# Designing a helical minibinder against a 2-oxoglutarate dehydrogenase E1 protein

The target was a 2-oxoglutarate dehydrogenase E1 component/KDG C-terminal domain-containing protein from unclassified Gammaproteobacteria.

Target sequence: MTVIDEVDAIRKEAITRLLICSGKVYFDLLEARRLNKMTNVAIARLEQLFPFPVEDMKSVIDGYANLREVIWVQEEPKNQGSWYYMQSRGTMLGCLRDHHAFGYAGRFYSASPASGYIKLHLDQQKTLVTEALQMDRIEITRRPTAKKS

Starting binder: MEEILKGMSPKEQLRYVLKLVFEILKKAEKIVKKLSPEKKKILREKLIEIMMILAQMYAEFEMAGYVDDELEDMYDDIVEFFNKLMQEL

Predicted complex (target, then binder):
Amino acid sequence: MTVIDEVDAIRKEAITRLLICSGKVYFDLLEARRLNKMTNVAIARLEQLFPFPVEDMKSVIDGYANLREVIWVQEEPKNQGSWYYMQSRGTMLGCLRDHHAFGYAGRFYSASPASGYIKLHLDQQKTLVTEALQMDRIEITRRPTAKKS
Amino acid sequence: MEEILKGMSPKEQLRYVLKLVFEILKKAEKIVKKLSPEKKKILREKLIEIMMILAQMYAEFEMAGYVDDELEDMYDDIVEFFNKLMQEL
């Protein structure tokens, strides 16, 4: 499978946010959603980045009739993971409908010196899971389809 | 290469790199069916590395305000082409 859709029993019509992730952060997200008993968030796991599974991803996304927000979640800093690759119509943007917001949850880029990053990293890990599930400080980047004028 | 880029505006630099990457992908497409499985794996890994570098550069230029609609279209076309090529690798 290139995309693994939600594994828990959920009401698909209740889902307004879909988290897409790759790697170990998936288990952190799943655990936190279960502990908080959230009913509006689905979590899908991307198993294959290359080639990007556009049709399988569309099928997963289209299965959520009331979906408003798709969030890419990664453990890497914003500029070191796949986030920027996801921002193309050949990848994640090509899988979204016009009414979907597309956003990011993960470690944000820091211009600060490296000192103290260990403490910042631990805080960011806890923060990224909370933000991905609850949308408190999610960066939303929605690309208009009409920008090609 | 580096001297050429230093003489260009940011938009010219991005356009140059986009064209270069597209030519690399087109050359790869012409030979992919003739490659052994071992050589396909090597080519696959190198093209992924190139595309991740391009995605990083593109994002930095976009955040700095240097990406217009033409450059965005070029980048998206390259990513679509790359994705189709990866199906053969």

Every structure and every effect on binding described here was predicted by computation, not measured.

## Around the target's Tyr84 and Tyr85

The first mutant, D69T/F82Y, ranked far worse than the starting design, our initial baseline. Both positions lay in the binder's third helix. Asp69 had only grazed the target's Lys147, whereas Phe82 had rested against its Phe50 and Tyr85. The mutant could not be placed reliably on the target. A hydroxyl may have been unwelcome among those rings, but neither substitution was tested alone.

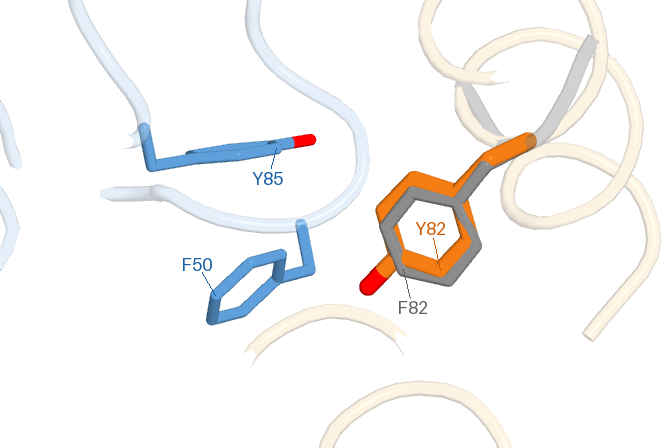
F82Y beside target Phe50 and Tyr85, with the mutant laid onto the earlier pose, the old side chain gray, the new one orange and target residues blue. Here and below, any dashes link polar atoms that lie close in one sampled model; the discussion ignores those that don't recur across predictions.

Y75F/Q87K also scored far below the baseline. In the same helix, Tyr75 had brushed the target's Tyr84, Tyr85 and Ser88, and Gln87 had leaned on the target's Pro51. The pair removed a hydroxyl and added a positive charge, and with no dependable binding geometry left, the blame could not be assigned.

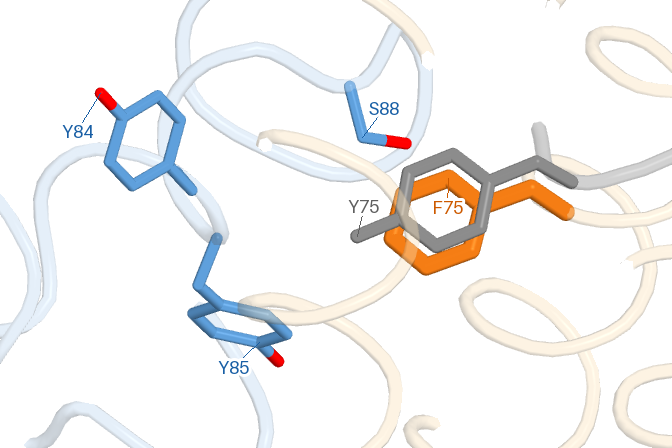
Y75F with the target's Tyr84, Tyr85 and Ser88.

E62D, in the binder's second helix, ranked about level with the baseline. Glu62 had had no lasting partner, while the shorter aspartate lay against the target's Tyr84. That contact brought no evident gain, and the substitution was set aside.

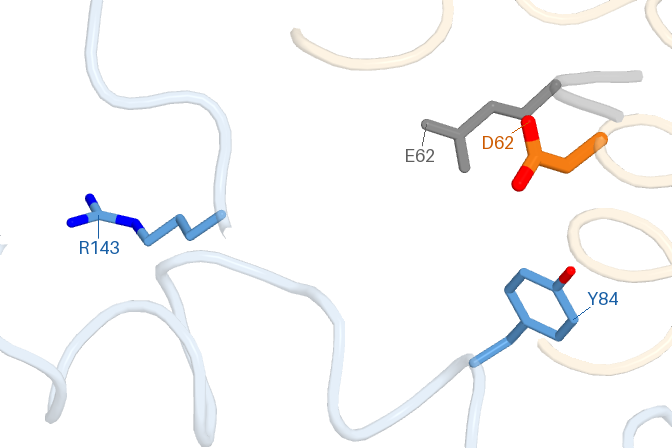
E62D with the target's Tyr84 and Arg143.

For E72M/Y75W, the score was again essentially unchanged. The binder's Met72 traded a faint approach to the target's Lys147 for contact with its Pro144, and Trp75 settled against the target's Tyr84 and hydrogen-bonded to its backbone. However, the binder's Arg44 and Met86 stopped packing against target Phe50, and its Met52 left target Tyr85. Gains and losses may have cancelled, and the baseline stayed.

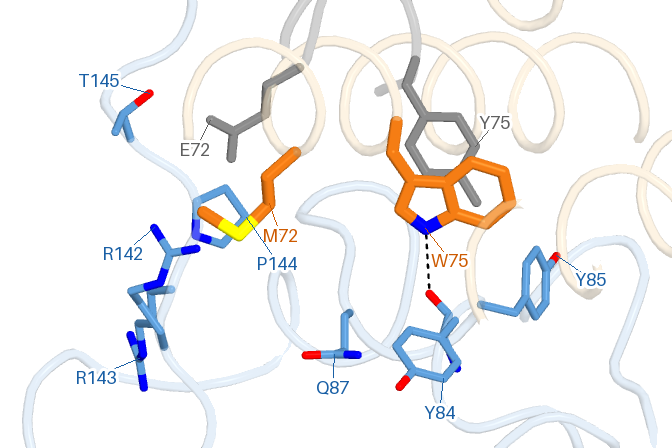
Y75W and E72M with target residues including Tyr84, Tyr85, Arg143 and Pro144.

V79L alone made a much poorer predicted binder. Val79, in the binder's third helix, had nestled among the target's Tyr85, Ser88 and Gly90. With leucine there, the model found no convincing arrangement of the complex. Leucine is just as hydrophobic but reaches farther, so the likely problem was a lack of room.

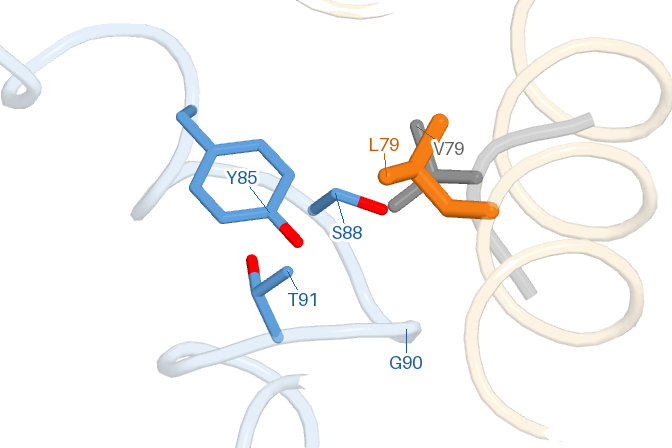
V79L among the target's Tyr85, Ser88, Gly90 and Thr91.

M63E/E88K scored above the starting design and became the baseline. In the binder's second helix, position 63 went from skimming the target's Tyr84 to skimming its Tyr109. Position 88, in the third helix, stayed clear of the target with either charge. These contacts did not explain the improvement.

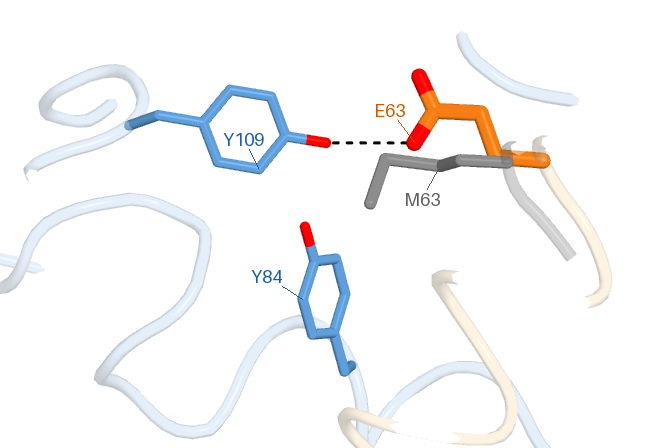
M63E with the target's Tyr84 and Tyr109.

## The target's Phe50 loop and Ser88–Gly90 stretch

M86W ranked neither better nor worse than this baseline and was not kept. Like methionine, the tryptophan near the end of the binder's third helix covered the target's Phe50 and Pro51, and it added a hydrogen bond to the Phe50 backbone. Meanwhile the binder's Arg44 lost its own bond to that backbone, suggesting an even exchange.

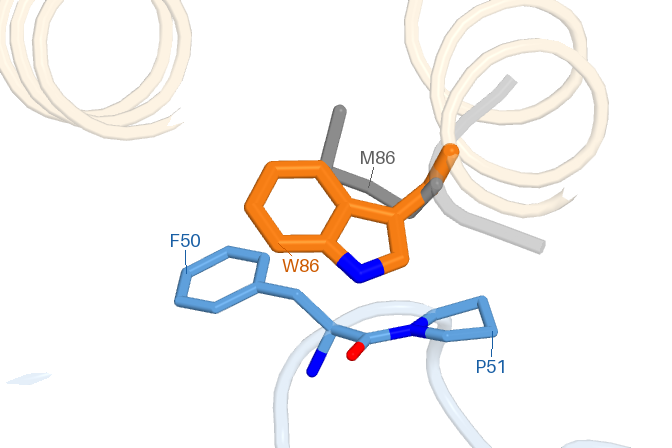
M86W with the target's Phe50 and Pro51.

Q56E/D69E/M86L was far inferior by the score. The binder's Gln56, in the second helix, had lain against target Tyr84, and Met86 against target Phe50 and Pro51, while Asp69 had had no regular partner. No trustworthy complex emerged. A charge beside the tyrosine or a branched side chain beside the loop could each have been responsible.

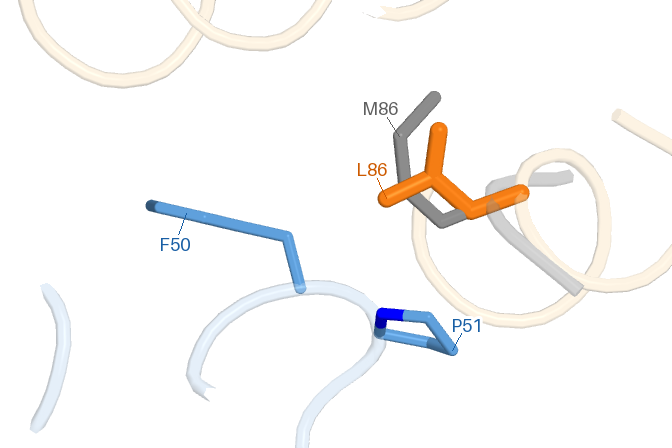
M86L with the target's Phe50 and Pro51.

With D76A/F82L, the ranking again fell a long way. The binder's Asp76, in the third helix, had hydrogen-bonded to the target's Ser88 and formed a salt bridge with its Arg89, and an alanine side chain can do neither. Leucine also removed the binder's ring beside target Phe50 and Tyr85. Either loss might explain why the binder's position became uncertain.

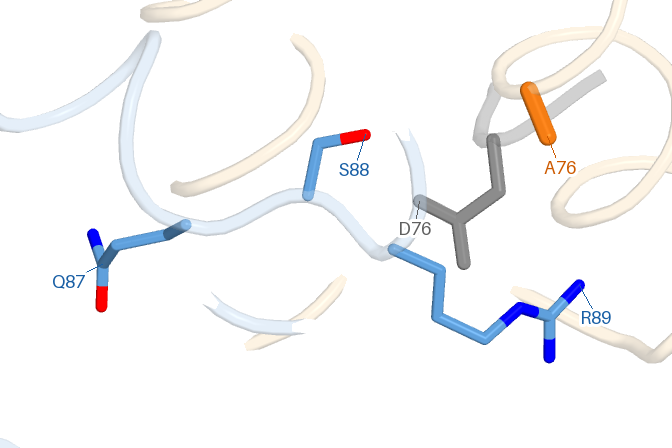
D76A with the target's Gln87, Ser88 and Arg89.

R44E/V79I likewise scored far below the baseline. Arg44, in the binder's second helix, had touched the target's Phe50 and hydrogen-bonded to its backbone, and glutamate would reverse the charge and remove the donor groups. Isoleucine, like leucine earlier, enlarged the binder's Val79. The unresolved docking was consistent with a tight site there, although R44E could have caused it too.

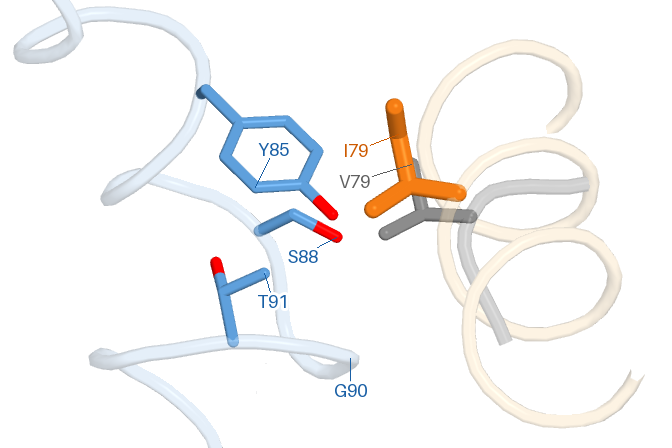
V79I among the target's Tyr85, Ser88, Gly90 and Thr91.

## The target's tail and the Pro51–Phe52 edge

E72M, now without Y75W, gave a better predicted binder and joined the baseline. Glu72, in the binder's third helix, had hardly reached the target's Lys147, whereas methionine lay against the target's Arg143. Arginine has a hydrocarbon stem beneath its charged tip, and a flexible nonpolar side chain may have used this part of the tail better than a loosely placed acid.

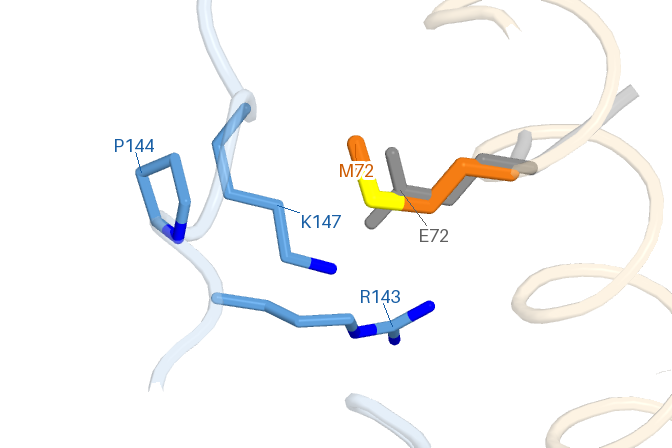
E72M with the target's Arg143, Pro144 and Lys147.

M86F ranked worse than the updated baseline. The binder's phenylalanine kept methionine's contacts with target Phe50 and Pro51, but the hydrogen bond from binder Arg44 to the Phe50 backbone disappeared. Tryptophan had cost the same bond while supplying a replacement. Phenylalanine has no side-chain donor, which may explain the difference.

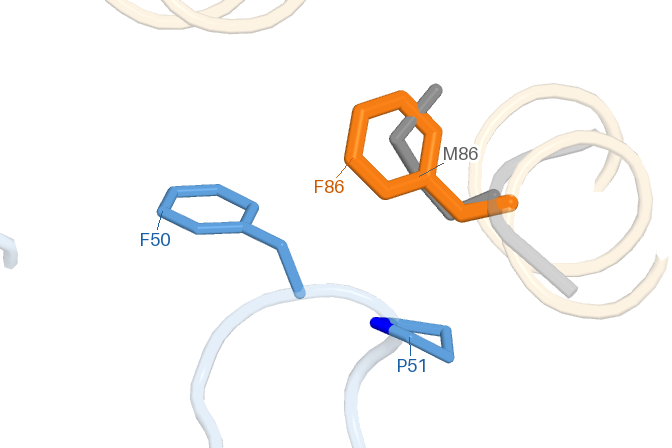
M86F with the target's Phe50 and Pro51.

N83H was a far poorer predicted binder. Asn83, in the binder's third helix, had touched the target's Pro51 and Phe52 and hydrogen-bonded to the Phe52 backbone. Histidine kept Pro51 but bonded to target Tyr85 instead, and the binder shifted. Its Asp76 lost the hydrogen bond to target Ser88, and its Asp77 the salt bridge to target Arg89. The ring apparently could not stand in for the small amide without disturbing the rest of the helix.

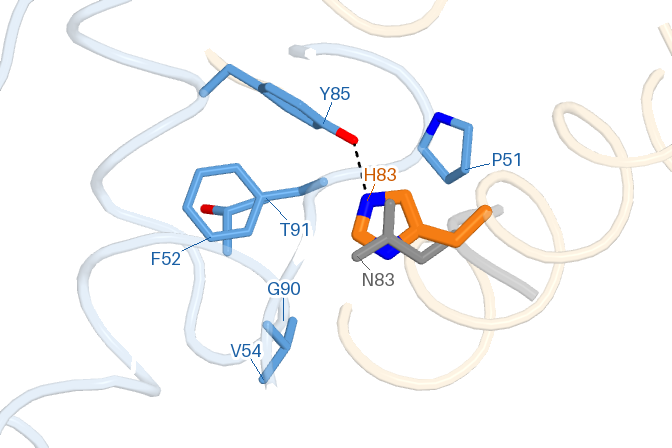
N83H with target residues including Pro51, Phe52 and Tyr85.

## The target's aromatic patch and Arg89

M51L/A59G/M86F was superior by the score and replaced the baseline. In the binder's second helix, Leu51 reached the target's Phe50 and Tyr85, where methionine had made no consistent contact. Gly59 had less contact with target Tyr84 than alanine had, but the binder's Glu60 and Glu63 now met that ring, Glu63 with a hydrogen bond. Phe86 still covered target Phe50 and Pro51. Since M86F alone had ranked worse, the gain presumably depended on one or both of its companions.

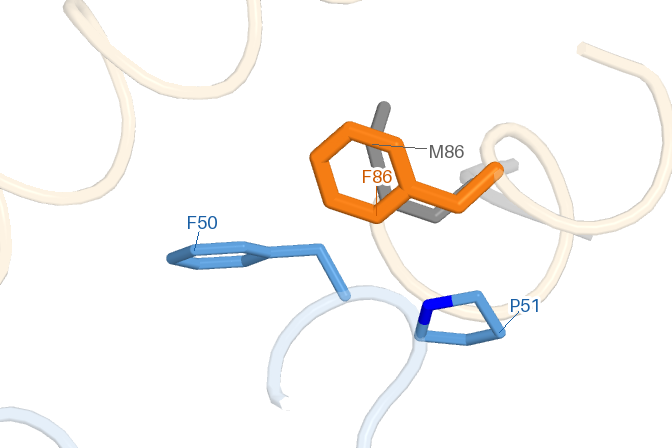
M86F with the target's Phe50 and Pro51.

E62D/E80Y ranked better than that baseline and was carried forward. The binder's Asp62 touched target Tyr84, as it had earlier, and now also formed a salt bridge with target Arg142. In the third helix, Tyr80 gave up glutamate's salt bridge to target Arg89 and instead lay across Arg89 and Gly90, a surface that can suit a flat ring. E62D alone had been neutral, which pointed toward the tyrosine, but the background had changed since then and the credit remained uncertain.

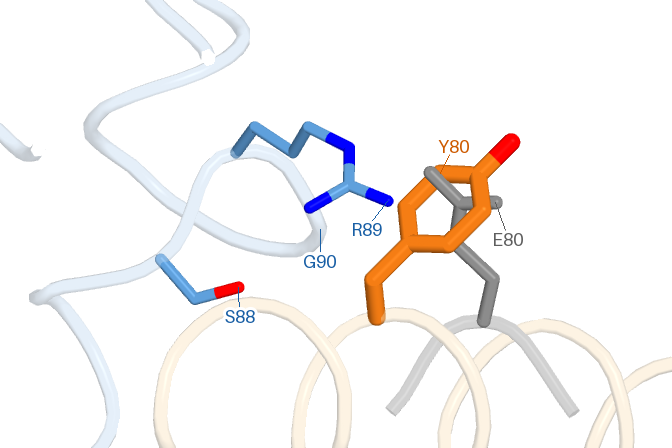
E80Y with the target's Ser88, Arg89 and Gly90.

F22R/Y80L scored below the new baseline. Position 22, in the binder's first helix, did not engage the target before or after. Leu80 retained target Gly90 but lost Arg89, and the binder's Tyr58 and Asp62 came away from target Tyr84, although some packing around target Phe50 and Tyr85 returned. This fitted a preference for a ring at position 80, but F22R might also have unsettled the binder's fold.

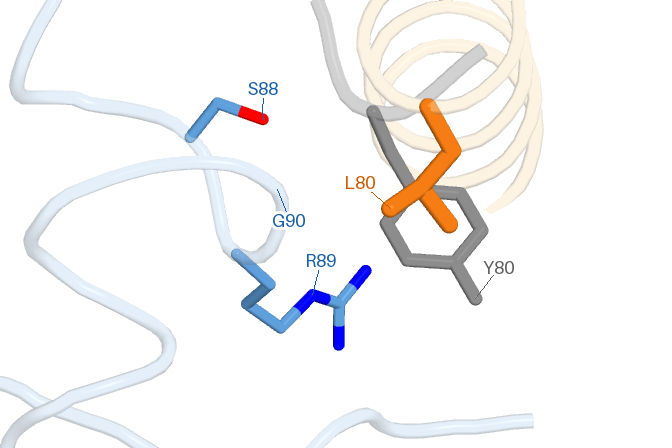
Y80L with the target's Ser88, Arg89 and Gly90.

V67K/M72H/N83E was inferior by the score, leaving the baseline unchanged. In a binder loop, Lys67 lost valine's slight contact with target Arg142. His72 gave up methionine's hold on target Arg142 and Pro144 and only grazed target Gln87. Glu83 kept asparagine's hydrogen bonds to target Tyr85 and the Phe52 backbone, and added packing that extended from Pro51 to Thr91. The lost tail contacts, or the cost of enclosing a charge, may have outweighed that extra packing.

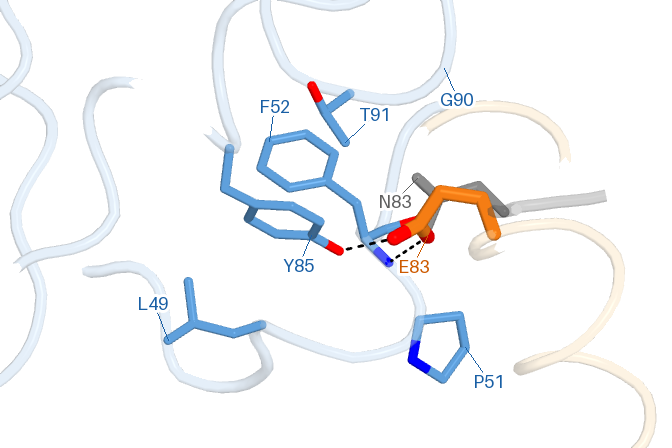
N83E with target residues including Pro51, Phe52, Tyr85, Gly90 and Thr91.

## The whole interface

The best design carried M51L/A59G/E62D/M63E/E72M/E80Y/M86F/E88K. It ranked far better than the start, and its interface was predicted with confidence.

Final binder: MEEILKGMSPKEQLRYVLKLVFEILKKAEKIVKKLSPEKKKILREKLIEILMILAQMYGEFDEAGYVDDELMDMYDDIVYFFNKLFQKL

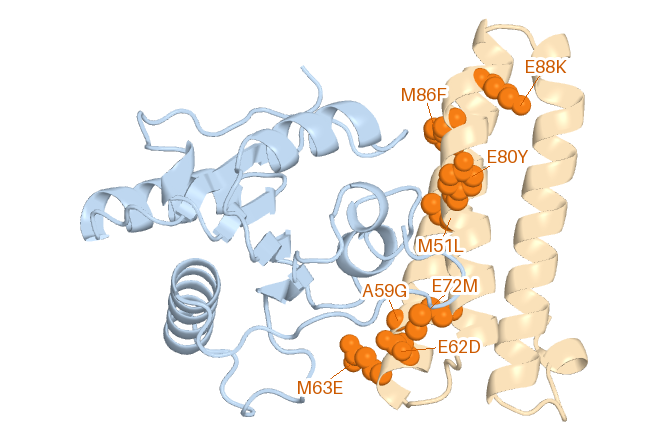
The final complex, with the target pale blue, the binder pale orange and side chains that differ from the start as orange spheres.

The predictions favored a binder whose second and third helices covered the target's Phe50, Pro51 and Tyr85 with nonpolar side chains, here Ile48, Leu51, Met52, Phe82 and Phe86, though the last had helped only as part of a combination, if at all. The firmest preferences were for a compact valine at binder position 79 and for asparagine at 83, hydrogen-bonded to the target's Phe52 backbone.

Around the target's Ser88 and Arg89, the favored design kept the acids Asp76 and Asp77 and added the ring of Tyr80. Methionine at binder position 72 suited the target's Arg142–Pro144 tail. The binder's Tyr58 and Tyr75 flanked target Tyr84, while its Glu60, Asp62 and Glu63 made polar contacts with target Asn79, Arg142 and Lys78, respectively.

The predictions argued most directly against leucine at binder position 79, histidine at 83 and phenylalanine introduced alone at 86. They also urged caution in replacing the binder's Arg44, Asp76 or Phe82, although those substitutions were seen only in combinations. Extra contacts were worth having only when the mutant as a whole also ranked better.